# Tuning a minibinder against a clostridial nucleotidyl transferase domain protein

The target was a polymerase nucleotidyl transferase domain-containing protein from Clostridia, possibly just one domain of it. Its binding site spanned a helix, a neighboring strand and nearby loops, mixing hydrophobic and acidic side chains.

Target sequence: MSPNQKAIDIARLYVETLRKKNLPIKSVILFGSQARGDYESDSDIDVLVVTEKLDAKIREVILNEAFEISLDKDVVLIPLIYDLEKFESPLFRSGPLYQSISREGIIILAYPHFRG

The first lead was this 93-residue minibinder: MSERILIPFTLKVEKANGEVETVRALLIAYEDEPSSVRFLQELPESVVEAVVEAARKVYEKYFGKPPKELRNGNPKRVSEKSGDVRVLSIDND

Folding the sequences together gives this model.
Amino acid sequence: MSPNQKAIDIARLYVETLRKKNLPIKSVILFGSQARGDYESDSDIDVLVVTEKLDAKIREVILNEAFEISLDKDVVLIPLIYDLEKFESPLFRSGPLYQSISREGIIILAYPHFRG
Amino acid sequence: MSERILIPFTLKVEKANGEVETVRALLIAYEDEPSSVRFLQELPESVVEAVVEAARKVYEKYFGKPPKELRNGNPKRVSEKSGDVRVLSIDND
Repeated sequence: MSPNQKAIDIARLYVETLRKKNLPIKSVILFGSQARGDYESDSDIDVLVVTEKLDAKIREVILNEAFEISLDKDVVLIPLIYDLEKFESPLFRSGPLYQSISREGIIILAYPHFRG
Repeated sequence: MSERILIPFTLKVEKANGEVETVRALLIAYEDEPSSVRFLQELPESVVEAVVEAARKVYEKYFGKPPKELRNGNPKRVSEKSGDVRVLSIDND
């Protein structure tokens, strides 16, 4: 099974939109069925968005941009939003989501110091 | 499978403590299958109930009939806080 190229292209567009808003985005990773290749035609597009810092305004912009892309592209784009502290936490790093992303995730925006 | 229609809406509610919650939600609408509503915030159960009911009203406005079934698409995003809420507005521009 191969990843969904449409989902990858949508995730790339999402990164571009977020960066134009000057948000402190550090990484964006496509995961779930779209990354594994076992998606269905109506499957959600799941992305992990990692930010340097996270407050209510940053969360609002990240969520609103996902809604706008969902409407424009007729998809359901679902961001999961972590700040850097949570992304680096041992609890997350030992959990099933991190393992899935490490095994099968597709990096849309790489965080240079965390690839090593 | 029936054709999917995505209908965004914004719900404003006043919670029992006087705080106003603004929820941007997405109705995932089907005419001949169960429909659902998505929201990305964690919300109290009473606010989630208001979001689902608002989605039903948005559906009926768009299709002229009630949905076959309308579910909360985010069961994980419900907190245990409770209390009556008052709907202030539903906006589905």

All structures and binding effects here were computed rather than measured, and they could be mistaken.

## 1. Position 6

The first variant put glycine in place of binder Leu6, a strand residue resting against the target's Asp74. The mutation was predicted to be detrimental to binding. No reliable bound arrangement emerged, perhaps because glycine removes the contacting side chain and loosens strands. The starting design remained the lead.

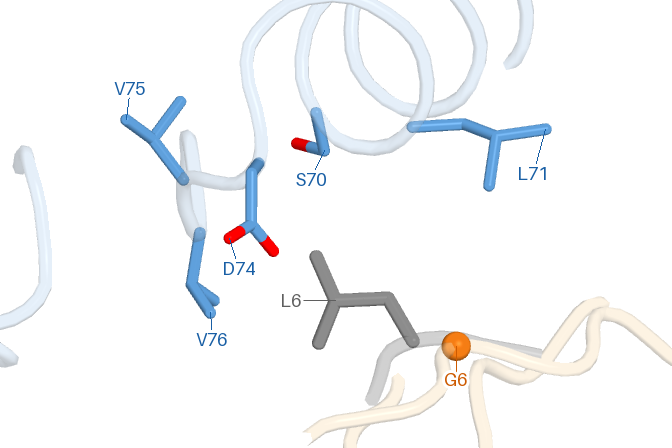
Glycine (orange) in place of Leu6 (gray), with target residues in blue, including Asp74, Val75 and Val76. Throughout, dashed lines are the polar contacts of just the one model drawn; the text counts only contacts that most of the models share.

## 2. Positions 6 and 41

Next came isoleucine in place of Leu6 and alanine in place of Gln41, a binder loop residue without steady target contact. Binding was expected to stay level with the current lead. Ile6 kept the contact with target Asp74, while Ala41 grazed target Leu63. A similarly sized aliphatic residue apparently sufficed at position 6. Neither mutation was kept.

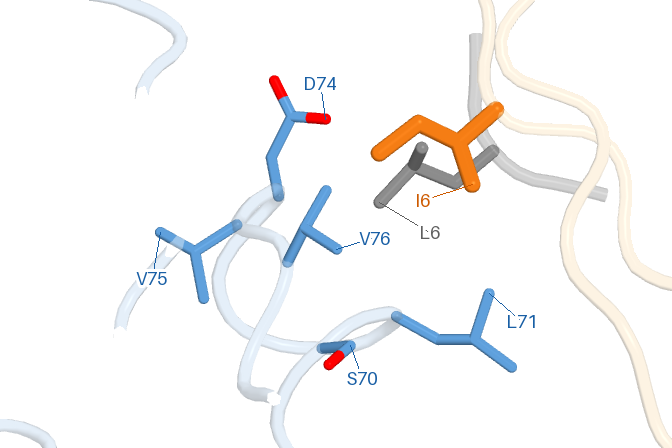
Isoleucine in place of Leu6, near target Asp74, Val75 and Val76.

## 3. Position 6

Tyrosine in place of Leu6 brought a ring to the spot beside target Asp74. Predicted binding went down, and the variant was dropped. The complex could not be modelled with confidence. With the glycine result, this suggested a space suited to a medium-sized side chain.

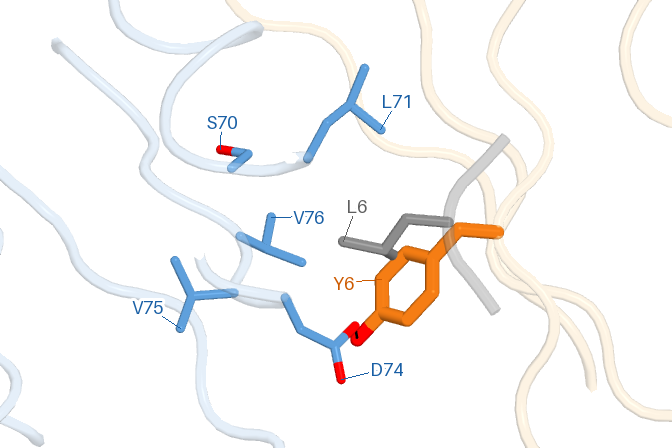
Tyrosine in place of Leu6, near target Leu71, Asp74 and Val76.

## 4. Positions 11 and 58

This variant had lysine in place of Leu11, on the binder's first strand, and isoleucine in place of Val58, in its helix. Neither original residue steadily touched the target. The pair was computed to harm binding and was discarded. Its placement was uncertain, and interface contacts did not explain why.

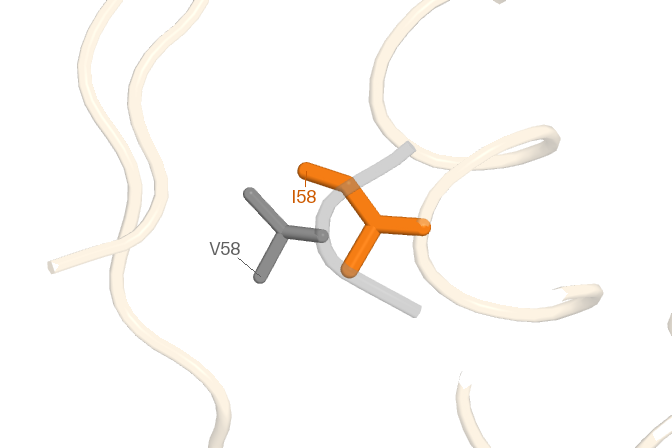
Isoleucine in place of Val58, with no target residue close enough to draw.

## 5. Position 38

Lysine went in place of binder Arg38, a strand residue forming a salt bridge with target Asp44. Binding was expected to hold steady. Lysine made the same bridge, suggesting that either positive side chain could serve. The current lead retained arginine.

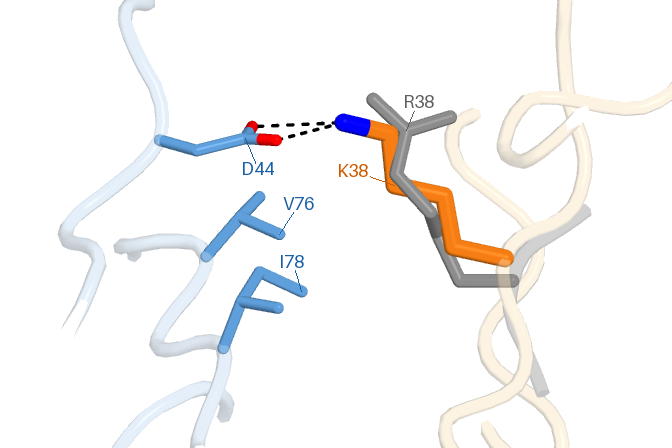
Lysine in place of Arg38, near target Asp44, Val76 and Ile78.

## 6. Positions 11 and 24

Methionine in place of the noncontacting Leu11 came with tyrosine in place of Arg24. That arginine, on the binder's second strand, lay against target Phe67 and formed a salt bridge with Glu68. Predicted binding rose sharply, and this variant became the current lead.

Tyr24 gave up the bridge but hydrogen-bonded to target Glu60 and lay across Leu63, Asn64 and Phe67. Binder Thr10 gained contact with Phe67, and binder Leu26 and Arg38 with target Val76, while the Ile28 contact with Val76 and the Leu40 contact with Leu63 faded. A ring with a polar tip plausibly suited this partly greasy, partly polar helix. Met11 made no steady contact, though its contribution could not be separated.

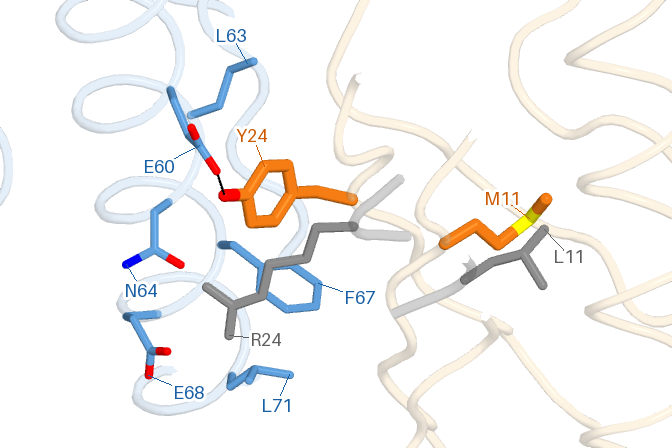
Tyrosine in place of Arg24 and methionine in place of Leu11, with target Glu60, Leu63, Asn64 and Phe67.

## 7. Positions 25 and 26

The binder's second strand received glutamate in place of Ala25, which grazed target Phe67, and glutamine in place of Leu26, which met Phe67 and Val76. The pair was predicted to be highly detrimental and was dropped. No dependable binding arrangement appeared. Polar groups probably suited this hydrophobic patch poorly, although either mutation could have been responsible.

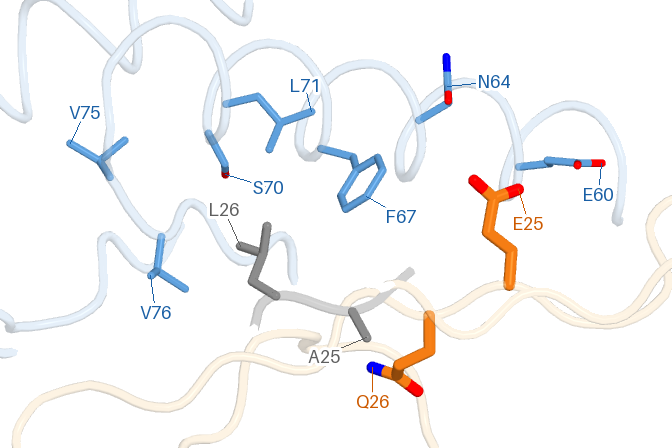
Glutamine in place of Leu26 and glutamate in place of Ala25, laid onto the earlier design's pose near target Phe67 and Val76.

## 8. Positions 4 and 38

Glutamine went in place of both Arg4 and Arg38. Binder Arg4, in a loop, held target Asp74 through a salt bridge and a hydrogen bond to its backbone. Arg38 bridged to target Asp44 and touched Val76. Binding was expected to fall far below the current lead's, so both arginines stayed. The variant had no convincing docked position, plausibly because neutral glutamines could not replace the two salt bridges.

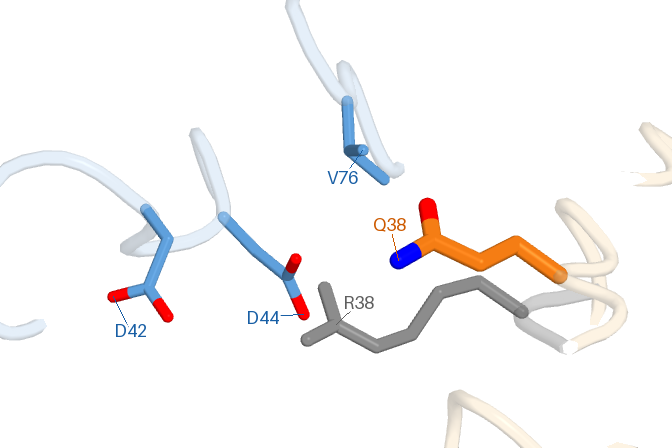
Glutamine in place of Arg38, near target Asp42, Asp44 and Val76.

## 9. Position 26

This variant carried phenylalanine in place of binder Leu26, which rested on target Phe67 and Val76. Modelled binding went up, making it the current lead. Phe26 kept both contacts and added target Ser70 and Leu71, so the larger ring probably covered the patch more fully. Binder Leu40 gained contact with target Ile78, although Arg4 lost its hydrogen bond to the Asp74 backbone.

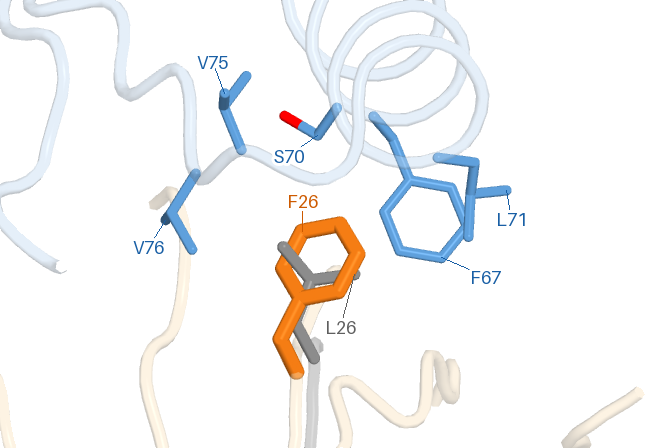
Phenylalanine in place of Leu26, among target Phe67, Ser70, Leu71 and Val76.

## 10. Position 28

Glutamine went in place of binder Ile28, a strand residue that by then only brushed target Val76. The mutation was predicted to benefit binding and joined the current lead. Gln28 just reached target Asp42. Binder Arg4 recovered its backbone hydrogen bond, and Leu6 gained target Val75 and Val76. A polar residue may have suited this acidic edge, but its own slight contact explained little.

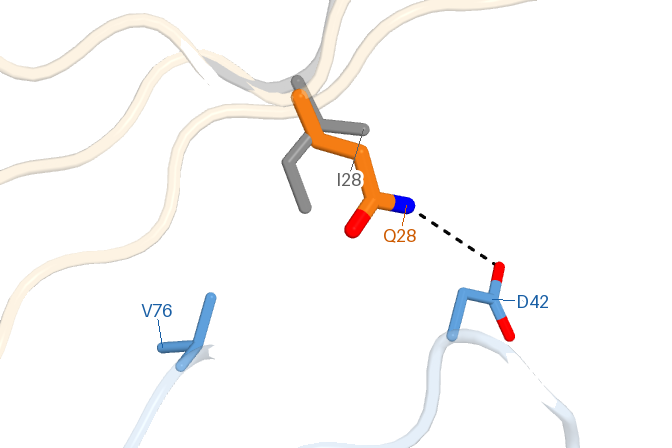
Glutamine in place of Ile28, near target Asp42 and Val76.

## 11. Positions 4 and 10

Lysine in place of Arg4, the partner of target Asp74, accompanied serine in place of Thr10, a binder strand residue touching target Phe67. Binding was expected to decrease steeply, and neither mutation was kept. Neither new residue held a steady contact, and binder Leu6 lost Asp74. Lysine lacks arginine's branched hydrogen-bonding head and serine lacks threonine's methyl group, so either loss might have mattered.

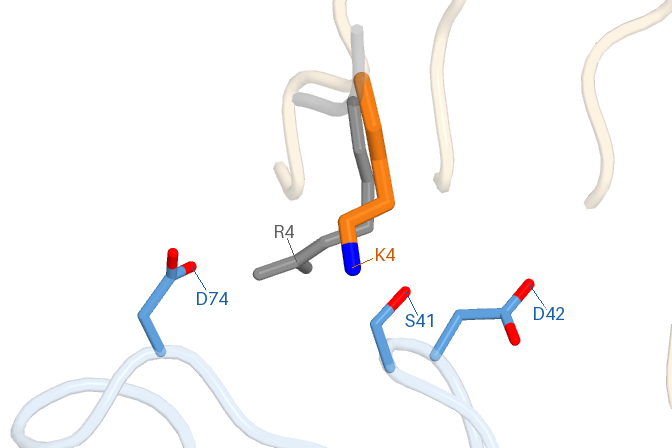
Lysine in place of Arg4, near target Ser41, Asp42 and Asp74.

## 12. Position 91

Serine went in place of Asp91, on the binder's last strand and without steady target contact. Computed binding was flat. Serine made no steady contact either, as expected away from the interface, and the current lead stood.

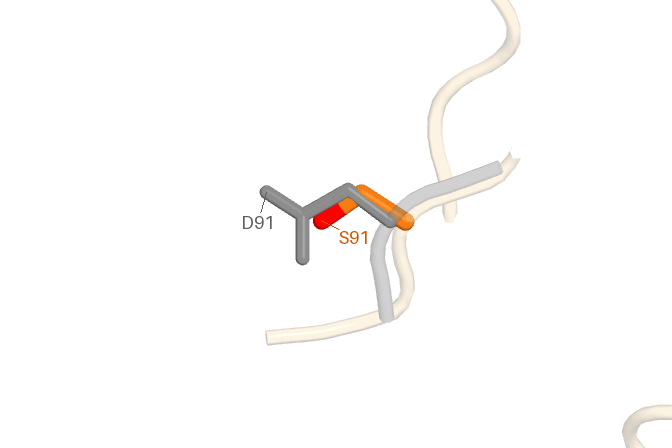
Serine in place of Asp91, with no target residue close enough to draw.

## 13. Position 24

This variant had glutamine in place of binder Tyr24, which hydrogen-bonded to target Glu60 and covered Glu60, Leu63, Asn64 and Phe67. The mutation was predicted to be very damaging to binding, so tyrosine stayed. Gln24 hydrogen-bonded to Asn64 and touched Phe67 but lost Glu60 and Leu63. One replacement hydrogen bond apparently could not make up for tyrosine's breadth and reach.

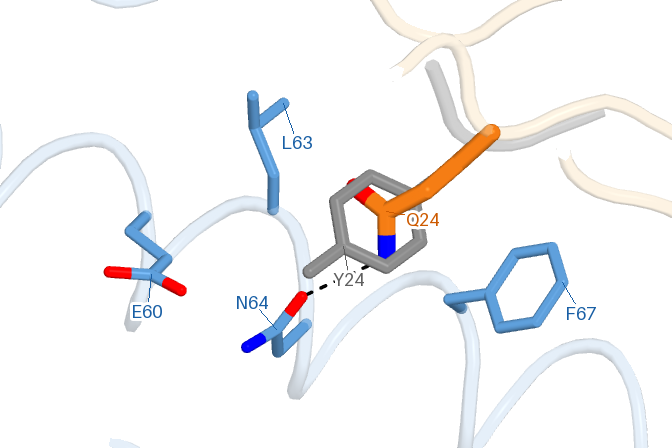
Glutamine in place of Tyr24, beside target Glu60, Leu63, Asn64 and Phe67.

## 14. Positions 4 and 24

Methionine in place of Arg4, which gripped target Asp74, came with phenylalanine in place of Tyr24, which spanned the target helix. Binding was expected to drop far below the current lead's, and the pair was discarded. Met4 had no steady contact. Phe24 kept the ring's packing but, lacking a hydroxyl, lost the hydrogen bond to target Glu60. Either missing polar interaction could have contributed.

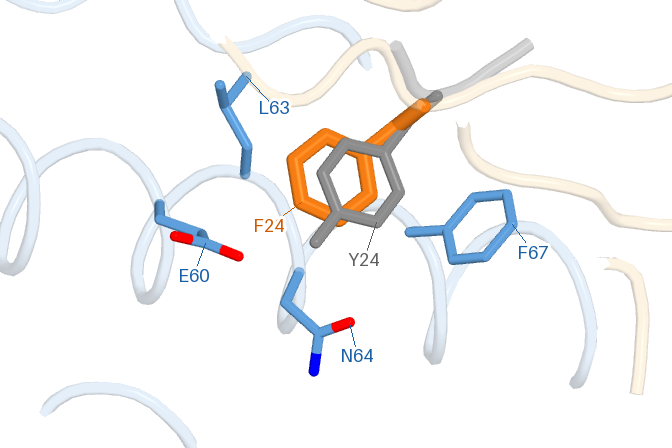
Phenylalanine in place of Tyr24, beside target Glu60, Leu63, Asn64 and Phe67.

## 15. Position 4

Glutamate in place of binder Arg4 reversed the charge facing target Asp74. Predicted binding went down sharply, and arginine stayed. Glu4 made no steady contact, and binder Leu6 lost target Val75. Repulsion was plausible, but lysine, glutamine and methionine had also appeared in much poorer variants. Although those carried second mutations, the pattern suggested a need for arginine's particular bonding geometry.

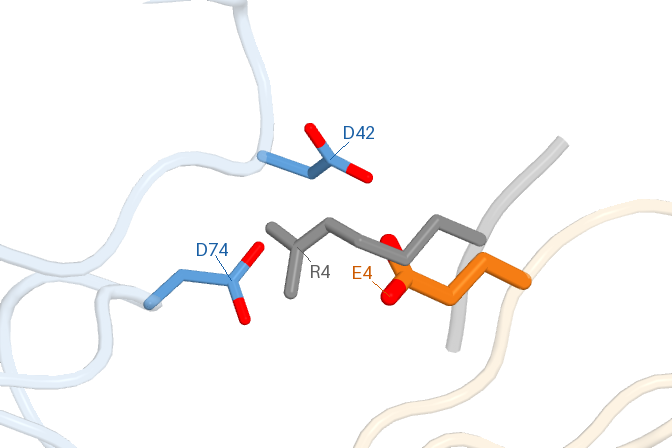
Glutamate in place of Arg4, near target Asp42 and Asp74.

## 16. Positions 9 and 38

Isoleucine went in place of Phe9, a binder strand residue skimming target Phe67, and lysine in place of Arg38, which bridged to target Asp44 and touched Val76. Together they were predicted to be beneficial, and both entered the current lead.

Ile9 still only skimmed Phe67. Lys38 kept the bridge and nestled against Asp44 and Val76, while binder Tyr30 gained a hydrogen bond to target Asp42. Binder Asn74 lost its hydrogen bond to Asp44, and binder Arg77 its contact with target Ile78. Lysine alone had been neutral in the starting design, so the gain could have come from Ile9, the changed surroundings or the combination.

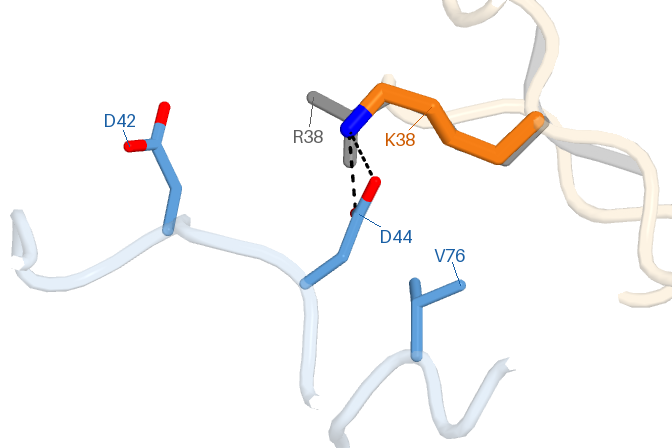
Lysine in place of Arg38, near target Asp42, Asp44 and Val76.

## What this target wants from a binder

The best design was variant 16, carrying Ile9, Met11, Tyr24, Phe26, Gln28 and Lys38. It had a confidently modelled interface and was predicted to bind far better than the start.

Final sequence: MSERILIPITMKVEKANGEVETVYAFLQAYEDEPSSVKFLQELPESVVEAVVEAARKVYEKYFGKPPKELRNGNPKRVSEKSGDVRVLSIDND

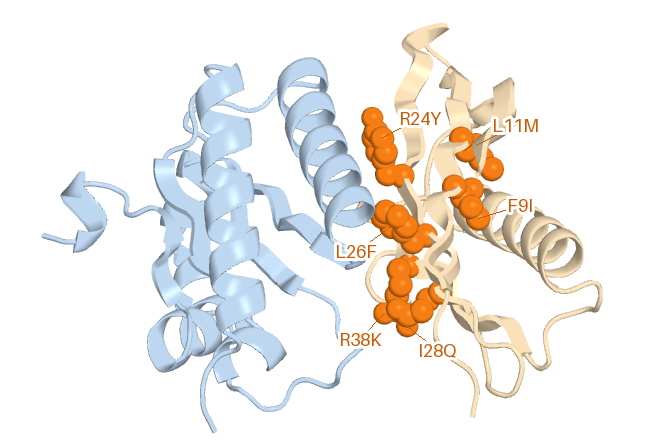
The final complex, with the target pale blue, the binder pale orange and side chains that differ from the start as orange spheres.

The predictions favored an aromatic center around target Phe67. Binder position 24 did best with tyrosine, covering the helix and hydrogen-bonding to Glu60 and Asn64, and position 26 with phenylalanine, reaching Ser70 and Leu71. Binder Pro8, Thr10 and Leu40 completed the packing around Phe67.

At the acidic loops, the predictions favored arginine at binder position 4 for target Asp74, and lysine or arginine at 38 for target Asp44. Position 6 suited a medium aliphatic residue, and position 28 preferred glutamine to isoleucine.

They argued against glycine or tyrosine at 6, glutamine at 24 and glutamate at 4. Less directly, since those mutations came in pairs, they discouraged other replacements for Arg4, a neutral residue at 38 and polar side chains at 25 and 26.